# Tuning a nanobody against a GntR family regulator

How do you hold a surface where greasy side chains sit among exposed backbone and charged groups? Nonpolar patches need covering, but any polar group buried along the way needs a partner to replace its water. That is the problem at this site on a GntR family transcriptional regulator from Erysipelotrichaceae.

Target sequence, possibly one domain of the protein: MKILISNYSSLPIYEQIREQIKEAILKGEIEPGSMLPSIRVLASQCKVGVITVKRAYEELEKEGLIFNRQGKGCFVKEINQEEVIKLYEQQLKEQIKELCRFCKEHAISETRMLALIEECKEEE

Starting nanobody (VHH): QVQLQESGGGLVQPGGSLRLSCAASGDISRVYRMGWYRQAPGHQRELVAVKRIFGSEEYTESVKGRFTISRDNARKMVYLQMNSLKPEDTAVYYCNARANNPEVNIFETDDYWGQGTQVTVSS

Structure prediction before any mutation:
């Protein structure tokens, strides 16, 4: 698995792992029902502590993206379209917050921001 | 290694029914999905139905409501019940098992195939 860890990122390492696995699941790159690596294997592959991977897996389980089956390992959970849309909407919210912060920092009005959004839609 | 053996194909009239069977043997511990594909002459192999071990069933649009996939865990069997058969369903049907290798690369999967069984729907 190609999980890329950056020491230059502002995100904690467990968060970087969580986000990359989550995105792979949501994009369908890791199919529902498939097995994830053991905590030990992934920790070795990423050159991080076992506790870091354990925390990432625990957060993914809390989000309903994976489940653990004792004695058999950790697996990708099947999620319905409504759940996927909600997860993407949450990601969109975070991007919109960053956009709003950028506009405020650079004195770009809300009216101008909305006009630019409309312009970008036409270029699609 | 996973070995798959299909049976149940044959010749049937339009509107008829057939039940395909697939027996799985070998190490199926990492199999997370089984299914049926079909290939007509001059066409690419296409998905018909899948059954996820820990999940739902999926069907290609042209067979919804007519075909039903099922699994017998105790006998390591997967079935495809095909009702209301049409000439367009004529093809070689292949059993498929999909497994992954998390110790090597979780993005990689292994597909295992049976030899195929012919289904012919003719008027």
């Amino acid at each position: 698995m190609k999980i890329l860890i950056s020491n230059y990122s502002s995100l904690p390492i467990y968060e970087q792992i969580r986000e990359q696995i989550k995105e792979a699941i949501l994009k369908g790159e890791i199919e529902p029902g498939s097995m994830l690596p053991s905590i030990r294997v992934l920790a070795s592959q990423c050159k991080v502590g076992v506790i870091t991977v354990k925390r990432a897996y625990e957060e993914l389980e809390k989000e309903g993206l994976i489940f653990n089956r004792q004695g058999k390992g950790c697996f990708v959970k099947e999620i319905n379209q409504e759940e996927v849309i909600k997860l993407y909407e949450q990601q969109l919210k975070e991007q919109i917050k960053e956009l709003c912060r950028f506009c405020k920092e650079h004195a770009i009005s809300e009216t101008r921001m909305l006009a630019l959004i409309e312009e970008c839609k036409e270029e699609e | 290694q996973v070995q798959l053996q299909e049976s149940g194909g044959g010749l049937v009239q339009p509107g008829g029914s057939l039940r395909l069977s697939c027996a799985a043997s070998g190490d199926i511990s990492r199999v997370y999905r089984m299914g049926w594909y079909r290939q007509a002459p001059g066409h690419q192999r296409e998905l018909v139905a899948v059954k996820r071990i820990f999940g739902s069933e999926e069907y290609t649009e042209s067979v919804k409501g007519r075909f039903t996939i099922s699994r017998d865990n105790a006998r390591k069997m997967v079935y495809l019940q095909m009702n209301s058969l049409k000439p367009e369903d004529t093809a070689v049907y292949y059993c498929n098992a999909r497994a992954n290798n998390p110790e090597v690369n979780i993005f990689e999967t292994d597909d295992y195939w049976g030899q195929g069984t012919q289904v012919t729907v003719s008027s």

All structures and binding changes here are computational predictions, not experimental observations. Numbering runs sequentially along each chain, without an antibody scheme.

In the starting model, the nanobody's Tyr32, Arg33 and Arg98 converge on target Glu31. In CDR2, Phe54 lies against the target's strand residues Phe67, Arg69 and Phe75, while Ser56 hydrogen bonds to Glu78. CDR3 follows the target loop from Ser34 to Pro37 and reaches Met1 and Ile30. Each round mutates the best design so far, called the parent.

## Round 1: F54Y and N100S

F54Y with N100S is predicted to be neutral. Tyr54 meets the same target residues as phenylalanine, so there seems to be room for the hydroxyl. The shorter Ser100 keeps the hydrogen bond to the target's Met35 backbone but loses contact with Ser34. A few contacts appear elsewhere, without a net gain, and the parent stays.

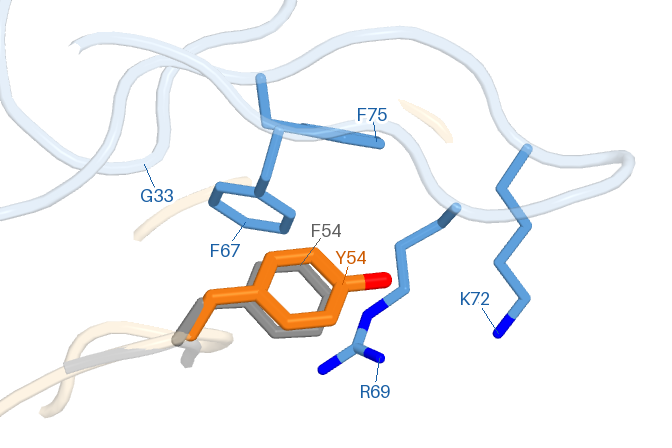
F54Y near target Phe67, Arg69 and Phe75, with the old side chain gray, the new one orange and target residues blue. Each close-up shows one of several predicted models, with close polar atoms joined by dashes; the text counts only contacts that most of the models share.

## Round 2: E58T and N100S

Predicted affinity decreases with E58T and N100S. The nanobody's Glu58, in CDR2, has no consistent target contact to lose, and the variant cannot be placed reliably. Ser100 was tolerated in round 1, which casts some suspicion on Thr58, but the contacts offer no explanation. Neither mutation is kept.

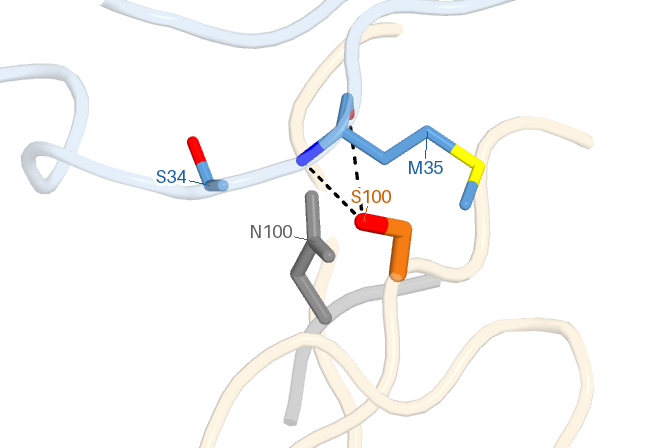
N100S beside target Ser34 and Met35.

## Round 3: G55T and R98S

G55T plus R98S is expected to reduce affinity sharply, and both are dropped. The variant's binding geometry is uncertain. Serine cannot reproduce Arg98's salt bridge to target Glu31. Gly55 only grazes target Glu78, but a branched threonine could strain the CDR2 turn. Either change might be responsible.

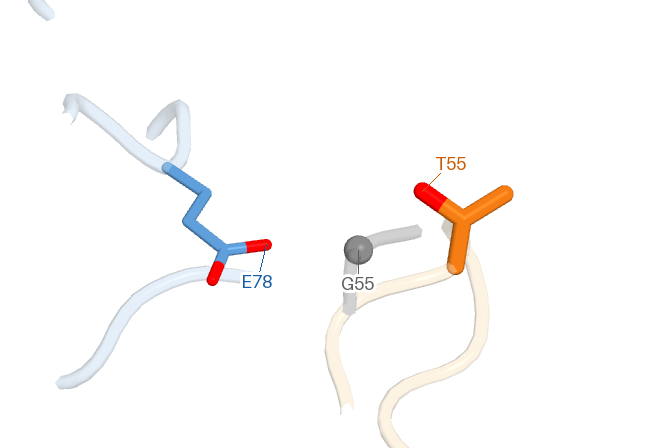
G55T near target Glu78, with the variant superimposed on the parent's pose.

## Round 4: R98H and I106L

R98H together with I106L is computed to be favorable. His98 trades the salt bridge with target Glu31 for a hydrogen bond. Leu106 keeps isoleucine's contact with target Pro37 and also reaches Gln45, while neighboring Phe107 gains target Ile21, Leu36 and Leu42.

Leucine branches farther from the backbone, which may let this end of CDR3 settle into the hydrophobic patch, though the mutations are not tested separately. This becomes the parent.

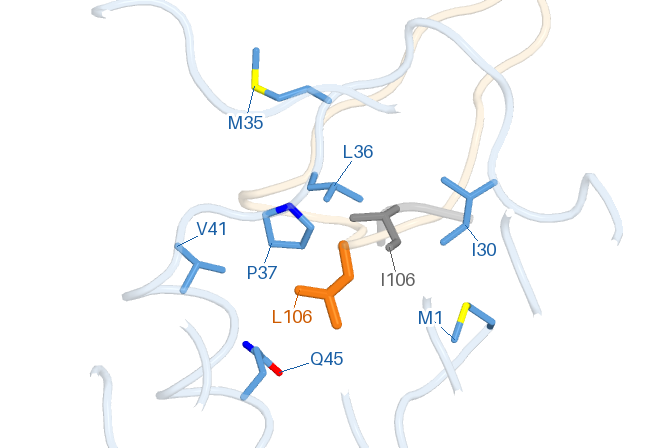
I106L among target residues including Pro37, Val41 and Gln45.

## Round 5: F54W and L106V

With F54W and L106V, predicted affinity is lower. Trp54 adds target Arg69 and Lys72 to the Phe67 and Phe75 contacts. The shorter Val106 retains Pro37 but no longer reaches Gln45, and the nanobody's Phe107 loses Ile21 and Leu42. That undoes much of the packing gained in round 4, a plausible cause, although tryptophan may also cost something. The parent is unchanged.

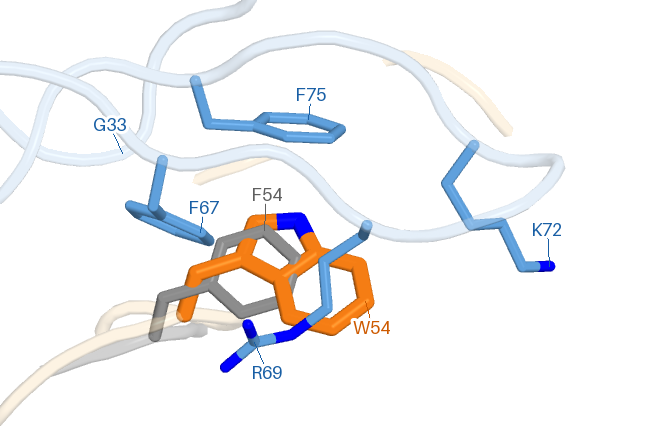
F54W beside target Phe67, Arg69, Lys72 and Phe75.

## Round 6: Y32L and F107Y

The pair Y32L and F107Y is predicted to be strongly deleterious and is discarded. No dependable pose emerges. Leu32 removes the CDR1 ring that lies along target Glu31, Gly33 and Ser34, along with its hydrogen bond to Glu31. Tyr107 brings a hydroxyl to a patch lined by target Ile3, Ile21 and Ile30, where it might be buried without a partner.

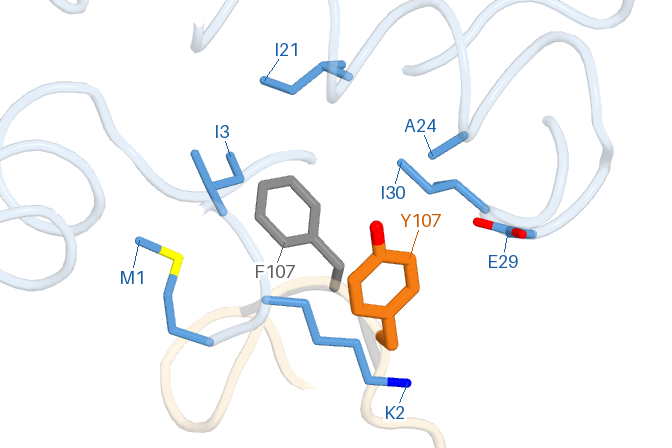
F107Y near target Met1, Ile3, Ile21 and Ile30.

## Round 7: F54M and L106F

Predicted affinity falls steeply for F54M with L106F, so the parent stands. The model cannot settle on a complex. Methionine replaces the flat ring against target Phe67 and Phe75 with a flexible chain, while Phe106 may be too bulky for leucine's place by Pro37 and Gln45.

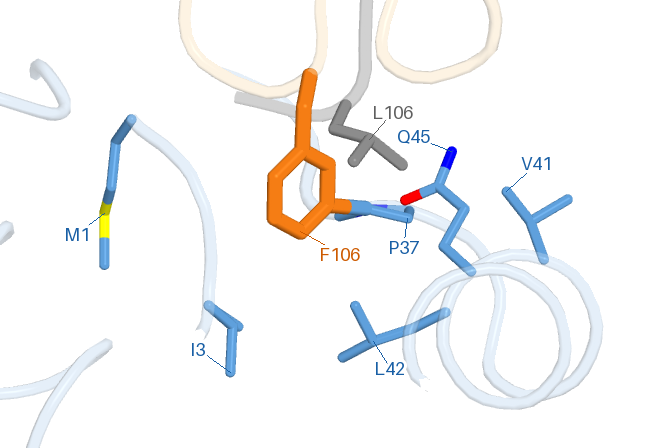
L106F near target Pro37, Val41, Leu42 and Gln45.

## Round 8: F54W and N100D

F54W combined with N100D is computed to be highly unfavorable, with no trustworthy pose, and is set aside. The nanobody's Asn100 hydrogen bonds to the backbone of target Met35. Aspartate has a similar shape, but it cannot normally donate a hydrogen bond and its charge is costly to bury. That may add to any penalty from Trp54.

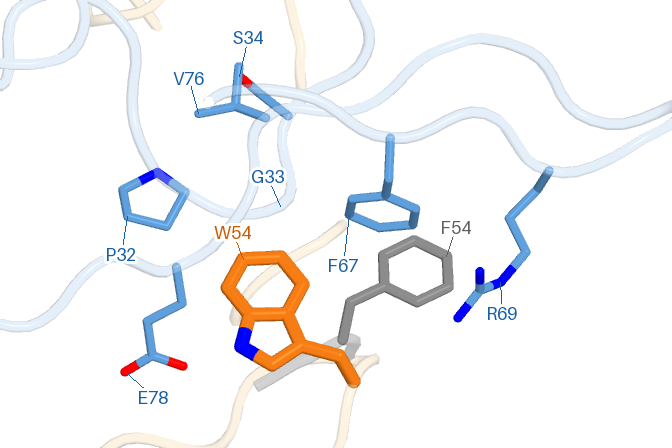
F54W near target Phe67 and Arg69, with the variant overlaid on the parent's pose.

## Round 9: S56N, P102Y and E103F

S56N, P102Y and E103F are together expected to reduce affinity greatly. In the parent, Ser56 hydrogen bonds to target Glu78, Pro102 nestles against Met35, Leu36 and Pro37, and Glu103 just brushes Val41. Adjacent aromatics in place of a compact proline and a glutamate could reshape CDR3, but the variant's placement is too uncertain to tell. None is retained.

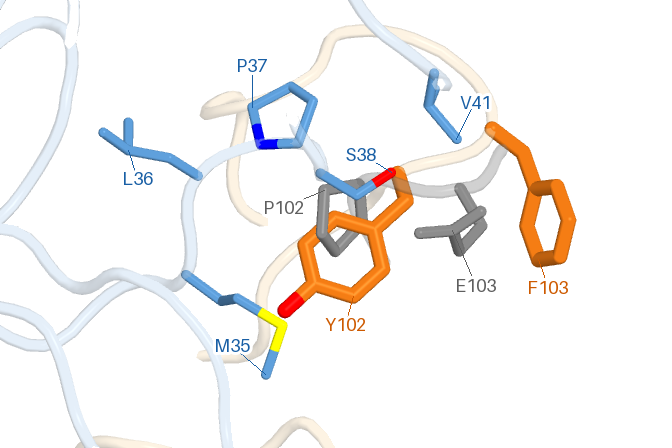
P102Y and E103F near target Met35 through Ser38 and Val41, with the variant overlaid on the parent's pose.

## Round 10: Y32F, I53R and F107W

Predicted affinity increases with Y32F, I53R and F107W. Phe32 loses the hydrogen bond to target Glu31 but keeps the ring's packing, suggesting that the hydroxyl is dispensable. Where Ile53 made no lasting contact, Arg53 hydrogen bonds to the target's Gly33 backbone and rests against Phe75. Trp107 covers the same hydrophobic patch as phenylalanine, apart from Leu42, with a broader ring.

Elsewhere, the nanobody's Glu103 gains a hydrogen bond to target Ser38, and its Arg52 loses a salt bridge to Glu78. No single mutation can take the credit, and all three pass into the new parent.

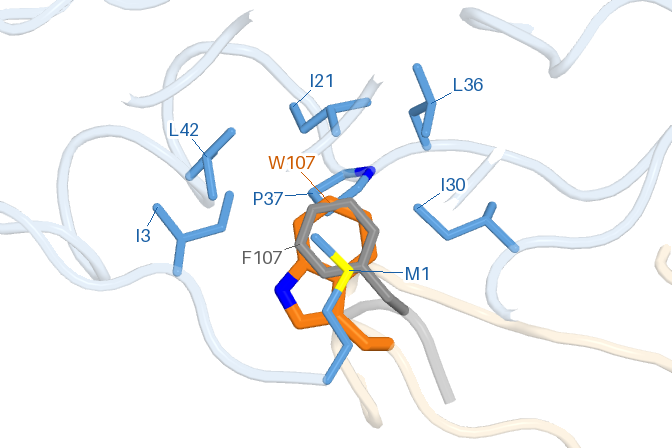
F107W among target Met1, Ile3, Ile21, Ile30, Leu36, Pro37 and Leu42.

## Round 11: F32L, F54N and L106F

For F32L, F54N and L106F, predicted affinity is far lower, and the parent remains. The variant has no well-defined pose. It removes the rings facing the target's Glu31 to Ser34 loop and its Phe67 and Phe75, and again enlarges the side chain beside Pro37. Leu32 and Phe106 both appeared in earlier large losses, but never alone.

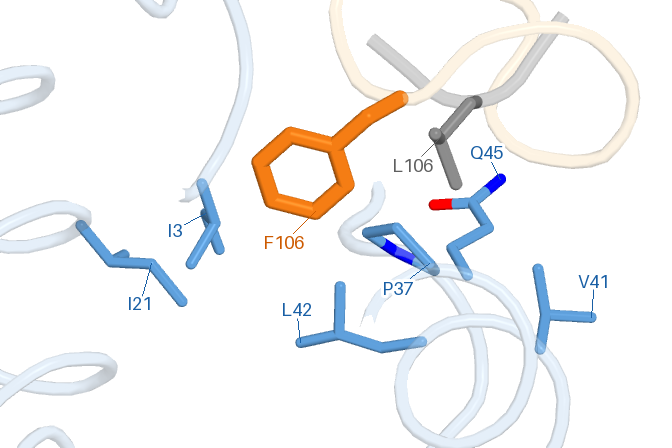
L106F near target Ile21, Pro37, Val41, Leu42 and Gln45.

## Round 12: F54L and H98P

F54L with H98P is predicted to be severely deleterious and goes no further. The binding mode is unresolved. Leucine stays hydrophobic but offers no aromatic face to target Phe67 and Phe75. His98 by now only skims target Glu31, so any harm from proline may come from distorting the base of CDR3.

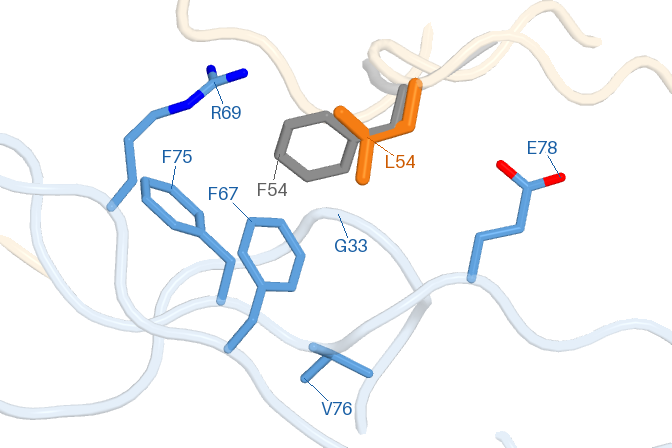
F54L near target Phe67 and Phe75, with the variant superimposed on the parent's pose.

## Round 13: F54W and E103R

A large drop in predicted affinity follows F54W and E103R. Trp54 gains target Arg69 but loses Gly33, and Arg103 gives up the hydrogen bond to Ser38. The nanobody's Arg53 also loses Gly33 and Phe75 and ends up near target Lys72, another positive charge. The larger ring may be displacing its neighbor, though Arg103 could contribute. Both mutations are rejected.

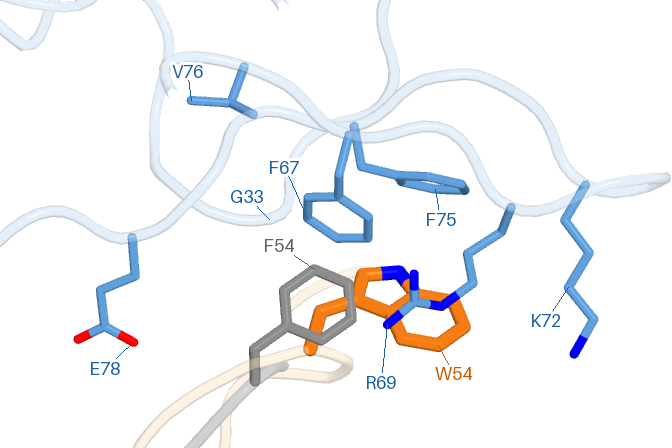
F54W near target Gly33, Phe67, Arg69, Lys72 and Phe75.

## Round 14: H98R and N100S

H98R plus N100S is computed to be unfavorable. Arg98 restores the salt bridge to target Glu31, and Ser100 keeps the Met35 backbone hydrogen bond. Over in CDR2, however, Arg53 loses target Gly33 and Phe75, and Ser56 no longer packs against Glu78. Those losses may outweigh the salt bridge. The parent holds.

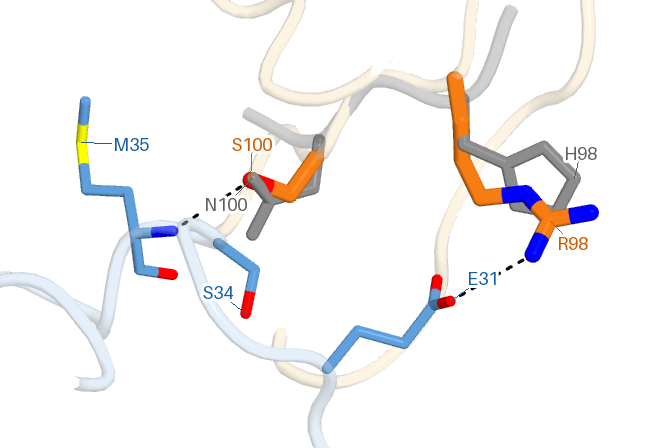
H98R and N100S beside target Glu31, Ser34 and Met35.

## Round 15: A99S, N100S and W107F

Predicted affinity goes down with A99S, N100S and W107F, which are not carried forward. Position 99 stays off the target. Ser100 loses the hydrogen bond to target Met35, and the nanobody's Glu103 loses its bond to Ser38. Phe107 regains target Leu42, so the loss may reflect weaker polar anchoring, the smaller ring, or both.

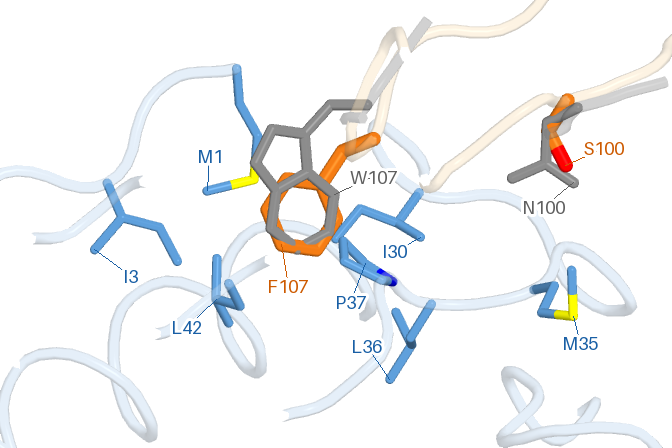
W107F and N100S near target Ile3, Ile30, Met35, Leu36 and Leu42.

## Round 16: R52I and H98R

R52I with H98R is expected to enhance affinity, and both are kept. Ile52 touches target Pro32 as arginine did, now with a compact nonpolar side chain. Arg98 lies against target Glu31 and forms a salt bridge, while the nanobody's Arg33 loses its own. Unlike in round 14, Arg53 keeps its contacts.

The gain comes despite the nanobody's Glu58 approaching the similarly charged target Glu78. Arg98's value seems to depend on its company, here Ile52 and Asn100.

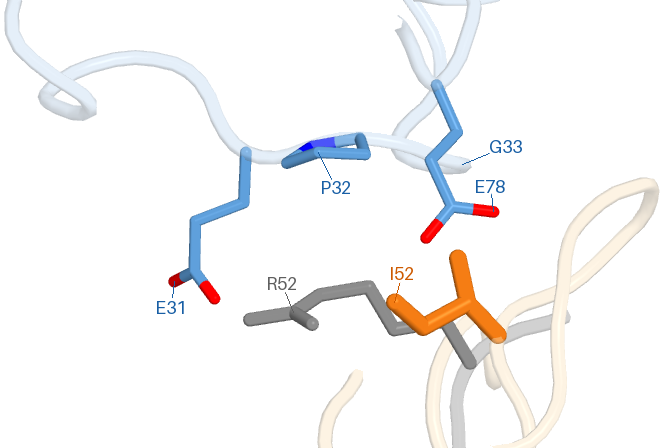
R52I near target Glu31, Pro32, Gly33 and Glu78.

## What the predictions favor

The best design overall comes from round 16. It carries Y32F, R52I, I53R, I106L and F107W, with position 98 back at arginine. Its predicted affinity is far higher than the starting design's, though the modelled interface is only moderately confident.

Final sequence: QVQLQESGGGLVQPGGSLRLSCAASGDISRVFRMGWYRQAPGHQRELVAVKIRFGSEEYTESVKGRFTISRDNARKMVYLQMNSLKPEDTAVYYCNARANNPEVNLWETDDYWGQGTQVTVSS

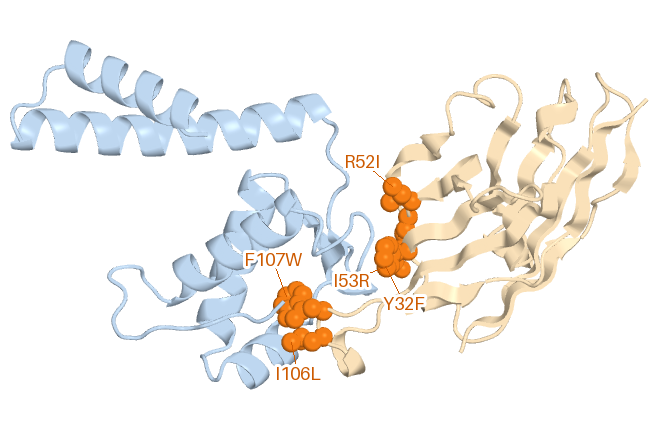
The final complex, with the target pale blue, the nanobody pale orange and side chains that differ from the start as orange spheres.

Since mutations always come in groups, these preferences are inferences. For the target's hydrophobic patch around Ile3, Ile21, Ile30 and Leu36, the predictions favor a large aromatic at nanobody position 107, tryptophan in the best design. Beside it, leucine at 106 spans target Pro37 and Gln45. Rings are also favored at 32, along the Glu31 to Ser34 loop, and at 54, where phenylalanine or perhaps tyrosine suits Phe67 and Phe75. Ile52 and Pro102 supply compact packing against the target's loops.

The favored polar anchors are Arg53 to the target's Gly33 backbone, Asn100 to its Met35 backbone, Ser56 to Glu78 and, in the right setting, Arg98 to Glu31.

The predictions argue against tryptophan or nonaromatic residues at 54, leucine at 32, valine or phenylalanine at 106, tyrosine at 107, aspartate at 100 and bulky aromatics at 102 and 103. Be wary of any change that pulls Arg53 off the target, even if it adds a contact of its own.